# Side-chain edits in a minibinder against an archaeal exosome protein

An exposed β-strand beside a helix poses a mixed chemical problem: a binder must satisfy backbone hydrogen bonds, cover nonpolar side chains and accommodate the charges around them. The target here was such a surface on an exosome protein from a Nitrososphaeria archaeon, and the binder was a 64-residue minibinder. Every structure and effect reported below was computed, not measured.

Target sequence: MLIPSLLYVLLDMRVDKMFIQVLCHATEDEDKVMKAVENVVGLDRMSRMRIISQVLKGYYGDPVTMIRFEVLDPETSTQIIREVFSKLSEYEKHDIAENCIERGRHGGRIYIRLDKQAAYNRILRLSDKDPIRIEVSVRGDIDKLIDILNIQGGGDTM

Starting binder: MKYEVMFFYNEEGLKELKKQYKKLKKLYEKGIYPEDNSEEGRKLMKKQLEVMKKHIKRIEKILQ

Computed backbone of the complex, before any changes:
Amino acid sequence: MLIPSLLYVLLDMRVDKMFIQVLCHATEDEDKVMKAVENVVGLDRMSRMRIISQVLKGYYGDPVTMIRFEVLDPETSTQIIREVFSKLSEYEKHDIAENCIERGRHGGRIYIRLDKQAAYNRILRLSDKDPIRIEVSVRGDIDKLIDILNIQGGGDTM
Amino acid sequence: MKYEVMFFYNEEGLKELKKQYKKLKKLYEKGIYPEDNSEEGRKLMKKQLEVMKKHIKRIEKILQ
């Protein structure tokens, strides 16, 4: 629906861009890792992303694949973050609002870390252990954005 | 010292990825290992080719 995205523009606040990063270790199935990311962002949105796939030499020489996704389209970035918030528990949304926001003078960043294995199974769950890392750059009033995503990021809807 | 590819997950990105894959595969078949000529370096390059091929296959399935 176009109304939510237009509302963000009218309020002079928006998601600028989104970066997603995930590691695929030598022992992991890359197809499953990619499927986990697809379940988070939506397969149809993948075409609007630039993917950077890097094979790196690990500490002991084992290959590690780092896959980065750059979402430069604000509309697509907004759709993704809204869907992620809609699928997290109230406790997890509260945790993001309190602990995962970097505030700056003219906006900020939202950091979301999701469990890779849960995502493969179409379950969104916060995790700090080898996660799908999402970094969302926000221009404007980030606290209002969080409120809209949660209906109120720091108040009565929590 | 790493192998890297950048592409969009669409028809144009697929064409570019196939071009880069064929170029890197030709080097591998000739025994040319740009990053590291050791056994570990060969495994790294082989892994990059495998990763690129999987991305190609995945995009082809989505587009068809």

Initially, the binder's strand paired with target I51 and S53, while its second helix ran from target K57 past M34 to L43. Each variant was made from, and compared with, the best design so far, called the reference. All edits were in the binder.

## 1. F7Y and E40Y

When F7Y and E40Y were modeled, the complex was strongly destabilized. Strand residue Y7 kept phenylalanine's backbone pairing and packing with target I51. In the helix, Y40 traded a salt bridge to target K57 for packing and a hydrogen bond to the target G61 backbone, possibly a poor exchange.

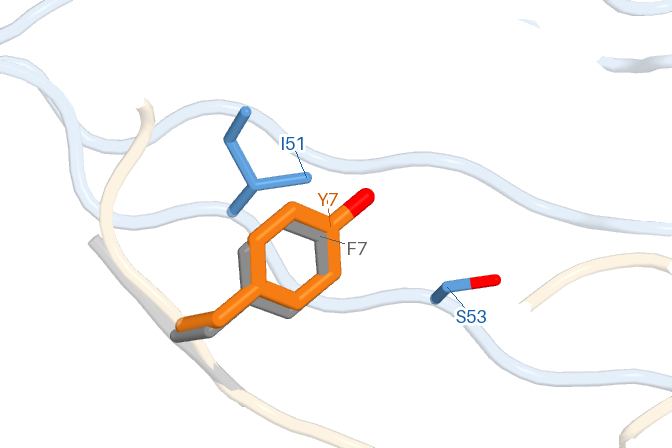
F7Y near target I51 and S53, with the old side chain gray, the new one orange and target residues blue. Throughout, dashed lines are the polar contacts of just the one model drawn; the description keeps to bonds found in a majority of the models.

## 2. V5F and Q48F

Predicted binding after V5F and Q48F was much reduced, and no reliable pose emerged. Binder V5 had paired with target S53, and helix residue Q48 had rested against target V55. The bulky rings may have crowded the paired strands.

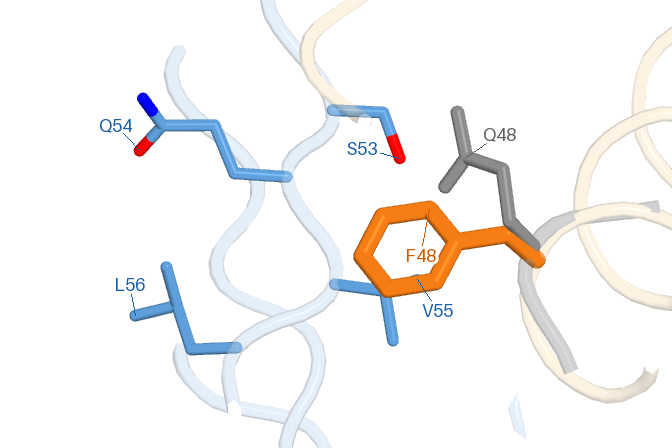
Q48F, overlaid on the earlier pose, near target S53, Q54, V55 and L56.

## 3. V51I and I62V

V51I and I62V were evaluated together, and the predicted effect was about neutral. Binder I51 still touched target E30 but no longer T65, while the shorter V62 still reached target L43. These helix positions apparently tolerated small aliphatic changes.

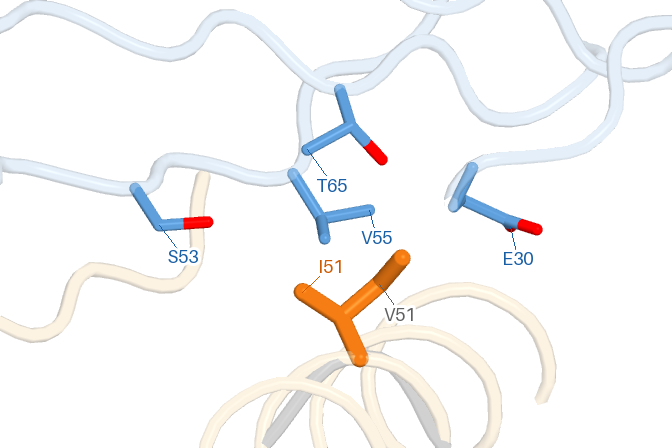
V51I near target E30, S53, V55 and T65.

## 4. K2R and R58E

Modeling K2R and R58E greatly destabilized the complex, leaving its pose uncertain. Binder K2 had lain against target L56, and helix residue R58 had formed salt bridges with target D31 and E38. Placing glutamate between those carboxylates probably introduced repulsion, although K2R was not tested alone.

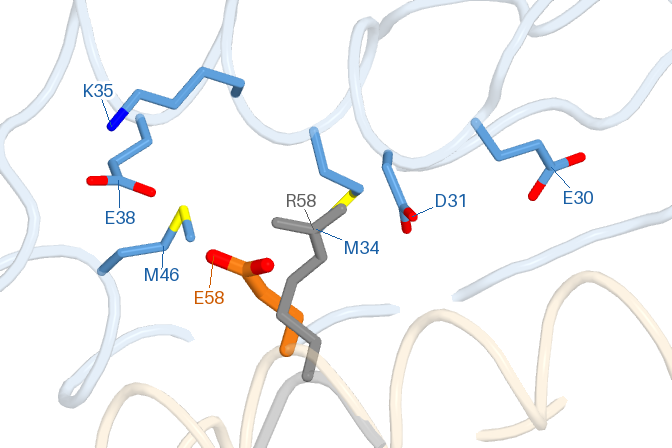
R58E near target E30, D31, M34, K35, E38 and M46.

## 5. E40Y and R58M

After E40Y and R58M, predicted binding was reduced. Binder Y40 again gave up the salt bridge to target K57, and uncharged M58 made no lasting contact. New bridges from binder K43 and K47 to target D62 and E30, respectively, seemingly did not compensate.

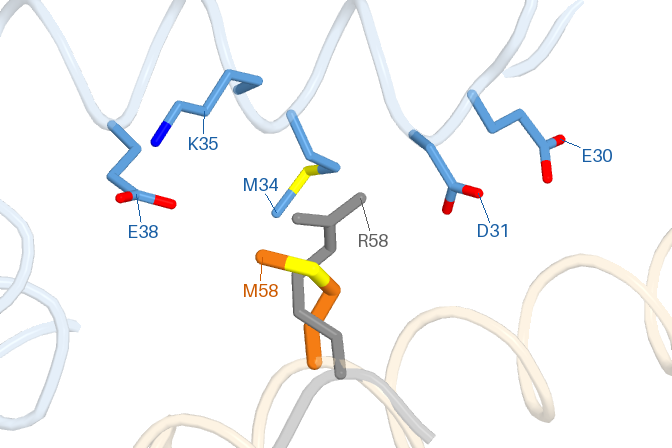
R58M near target E30, D31, M34, K35 and E38.

## 6. E40R and H55M

The predicted effect of E40R and H55M was strongly unfavorable. Binder R40 put a positive charge beside target K57, where glutamate had attracted it. Helix residue M55 packed against target M34 and I67 but lacked histidine's hydrogen bond to target S53. Either change could have been costly.

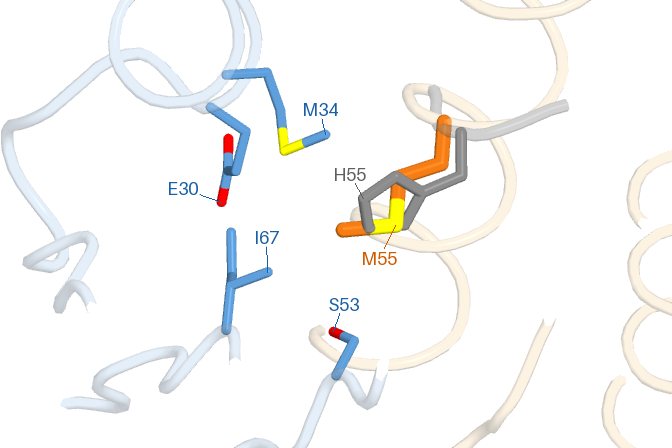
H55M near target E30, M34, S53 and I67.

## 7. F8K and H55Y

When F8K and H55Y were modeled, the complex was greatly stabilized, and both edits entered the reference. Loop residue F8 had covered target M49 and R50, whereas K8 only grazed M49. Binder Y55 kept the contact with target M34 and both packed against and hydrogen-bonded to target S53, suggesting that a larger polar ring suited this spot.

Binder Y9 also gained a hydrogen bond to target E38, and binder K47 and K54 formed salt bridges with target E30. These had appeared in variant 6 too, so they could not alone explain the gain.

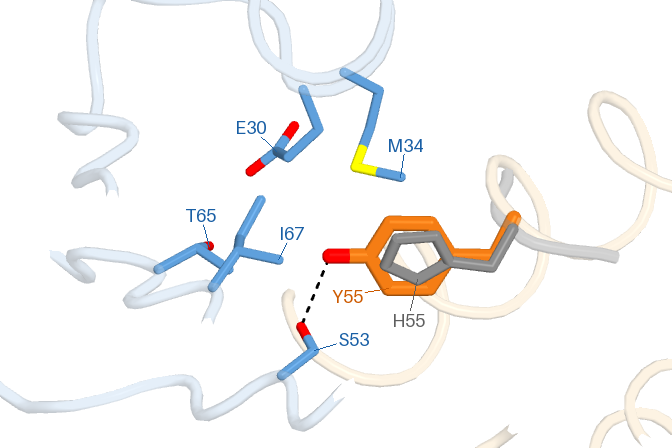
H55Y near target E30, M34, S53, T65 and I67.

## 8. V5I and K54E

Predicted binding fell after V5I and K54E. Binder I5 kept its backbone pairing with target S53 and added packing there. Helix residue K54 had bridged to target D29 and E30, but E54 found no stable partner, and the bridge from binder K47 also disappeared. Charge reversal beside an acidic patch was the likelier cause.

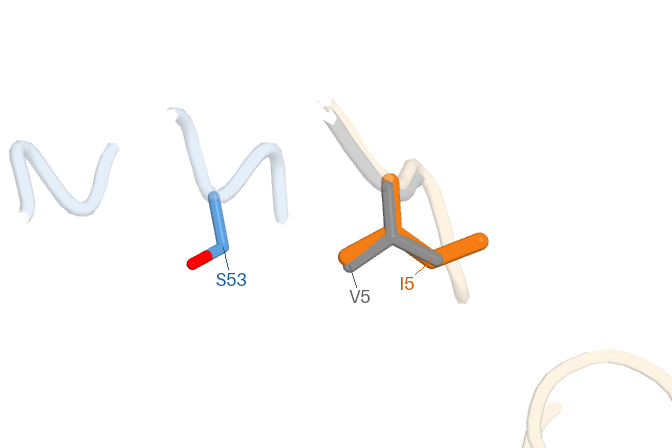
V5I beside target S53.

## 9. N10T and E40D

N10T and E40D were predicted to be favorable, and both joined the reference. Loop residue T10 settled against target S47, which asparagine had only brushed. The shorter D40 preserved the salt bridge to target K57, and binder Q48 gained a hydrogen bond to the target S53 backbone. The edits' separate contributions were unresolved.

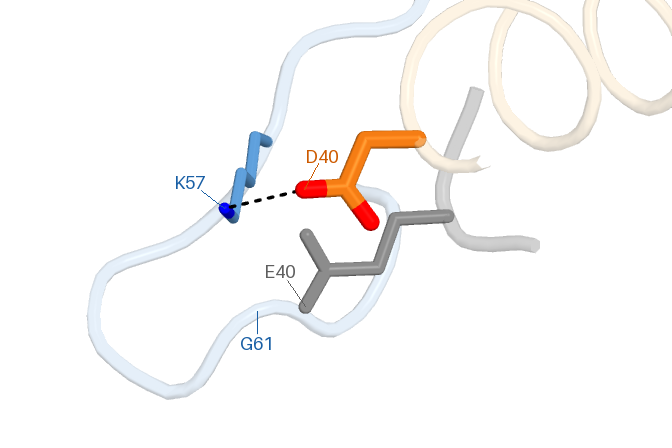
E40D near target K57 and G61.

## 10. Y9K and V51H

With Y9K and V51H modeled, the complex was severely destabilized and had no dependable pose. Loop residue Y9 had nestled against target M34, M46 and I51 while hydrogen-bonding to E38, and binder V51 had touched target E30. A flexible, charged lysine was probably ill suited to tyrosine's largely nonpolar niche.

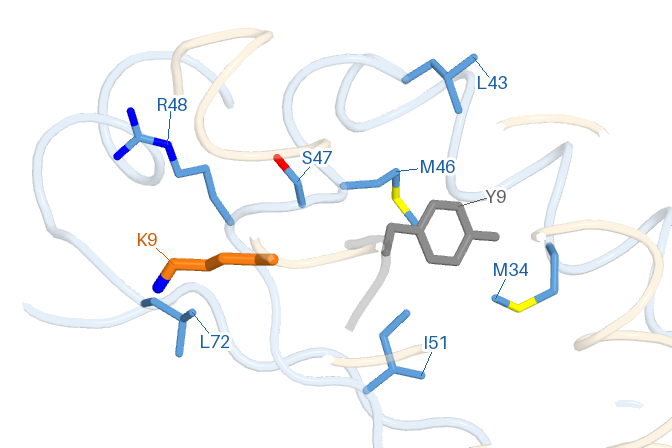
Y9K, overlaid on the earlier pose, near target M34, L43, M46 and I51.

## 11. E4Q and Y9L

Following E4Q and Y9L, predicted binding dropped sharply. Binder Q4 lay against target Q54, as glutamate had. Binder L9 retained target M46 and I51 but lost M34 and E38, suggesting that hydrophobicity could not replace tyrosine's reach and hydroxyl.

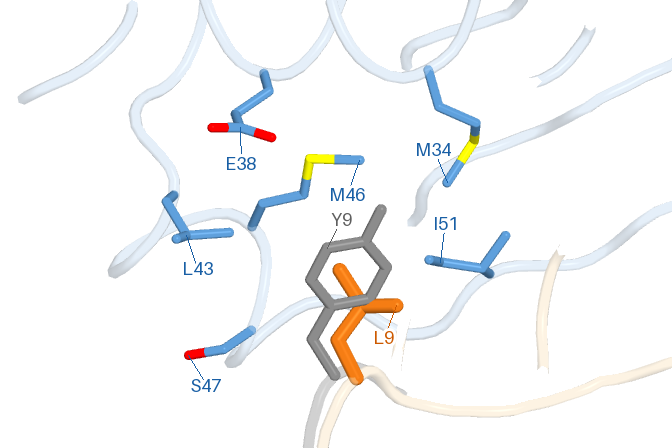
Y9L near target M34, E38, M46 and I51.

## 12. Y9T and R58L

The computed verdict on Y9T and R58L was strongly unfavorable, with no trustworthy pose. Threonine was presumably too short to fill the niche of binder Y9, and leucine could not reproduce the salt bridges from binder R58 to target D31 and E38.

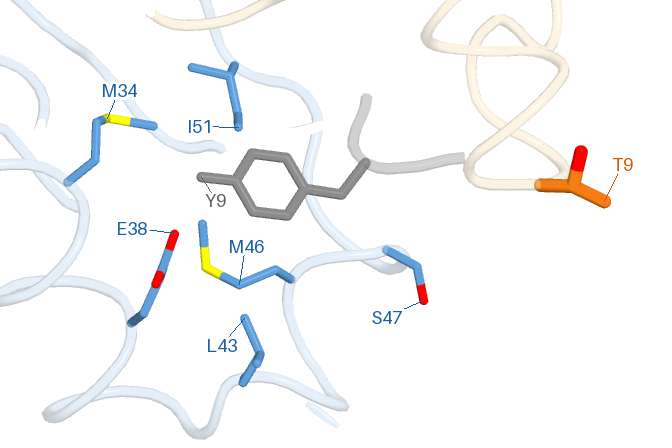
Y9T, overlaid on the earlier pose, near target M34, E38, M46 and I51.

## 13. Y9P and Q48F

When Y9P and Q48F were modeled, the complex was markedly destabilized. Binder P9 touched target M46, S47 and I51 but missed M34 and E38. Binder F48 stayed against target V55 without glutamine's hydrogen bonds to the target S53 and V55 backbone. Both losses of polar bonding plausibly mattered.

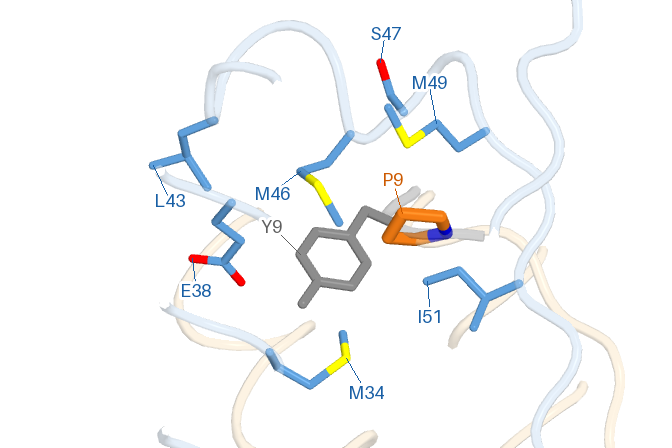
Y9P near target M34, E38, M46, S47 and I51.

## 14. R58K and I62M

Predicted binding after R58K and I62M was far weaker. Binder K58 bridged to target E38 but not D31, while M62 maintained the contact with target L43. Charge alone seemed insufficient, perhaps because arginine's broad guanidinium group could span the carboxylates.

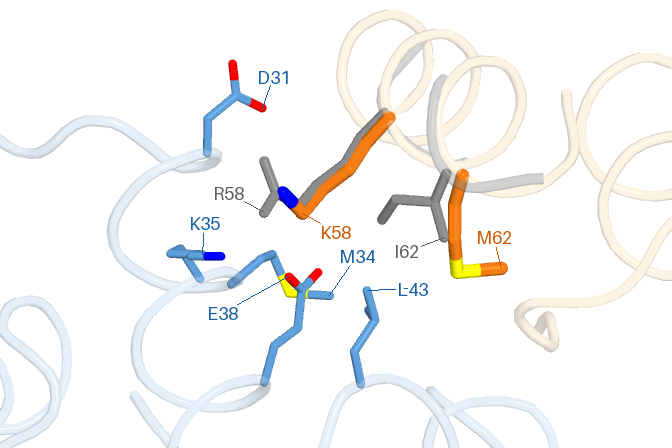
R58K and I62M near target D31, M34, K35, E38 and L43.

## 15. E4P and R58W

E4P and R58W were evaluated as strongly unfavorable for predicted binding. Binder W58 covered target D31, K35 and E38 and hydrogen-bonded to E38, but formed no salt bridge. Binder P4 still touched target Q54, though proline may have strained the neighboring backbone, where binder Y3 lost its hydrogen bond to target V55.

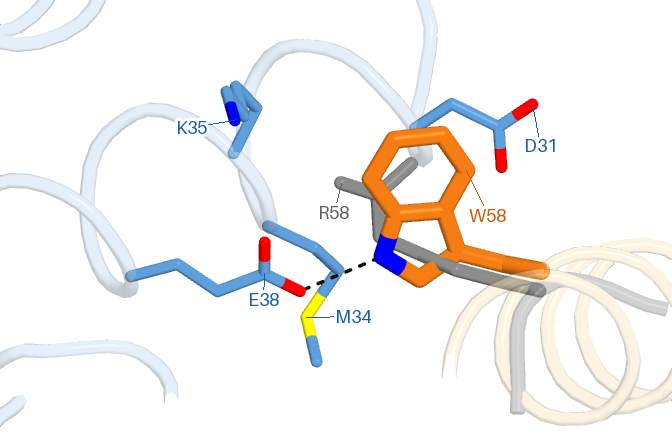
R58W near target D31, M34, K35 and E38.

## 16. M6Y and I62S

Modeling M6Y and I62S left the complex essentially unaffected, and the reference stood. Strand residue Y6 lay across target R50 and I52 as methionine had. Binder S62 nearly lost contact with target L43, suggesting that this packing contributed little.

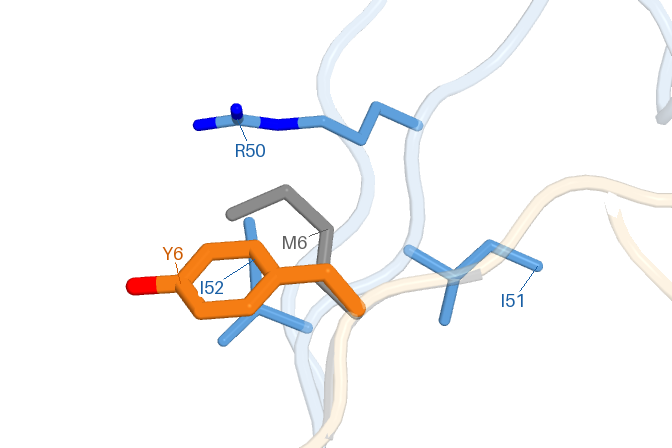
M6Y near target R50, I51 and I52.

## The best design and the target's preferences

The best design was variant 9, carrying F8K, N10T, E40D and H55Y. It had a confidently modeled interface and was predicted to bind far better than the start.

Final binder: MKYEVMFKYTEEGLKELKKQYKKLKKLYEKGIYPEDNSEDGRKLMKKQLEVMKKYIKRIEKILQ

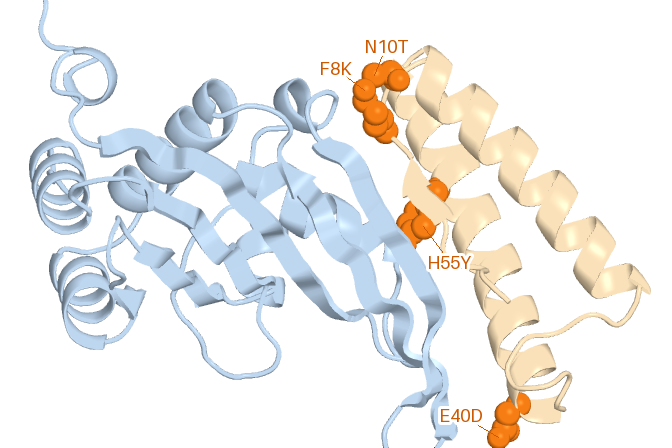
The final complex, with the target pale blue, the binder pale orange and side chains that differ from the start as orange spheres.

Because edits came in pairs, preferences at single positions remained inferences. The predictions favored backbone pairing of binder V5 and F7 with target S53 and I51, supported by binder Q48 bonding to the target backbone. They also favored polar aromatic rings: binder Y9 reaching across target M34, M46 and I51 to E38, and binder Y55 against target M34 and S53.

Around that core, the predictions favored complementary charges: binder R58 at target D31 and E38, binder K47 and K54 at target E30, and an acidic binder residue 40 at target K57. Binder K8 and T10 accompanied the gains, and positions 6 and 62 appeared permissive. The changes to avoid, by these predictions, were replacing binder Y9 or R58, putting phenylalanine at binder position 48, and setting like charges face to face.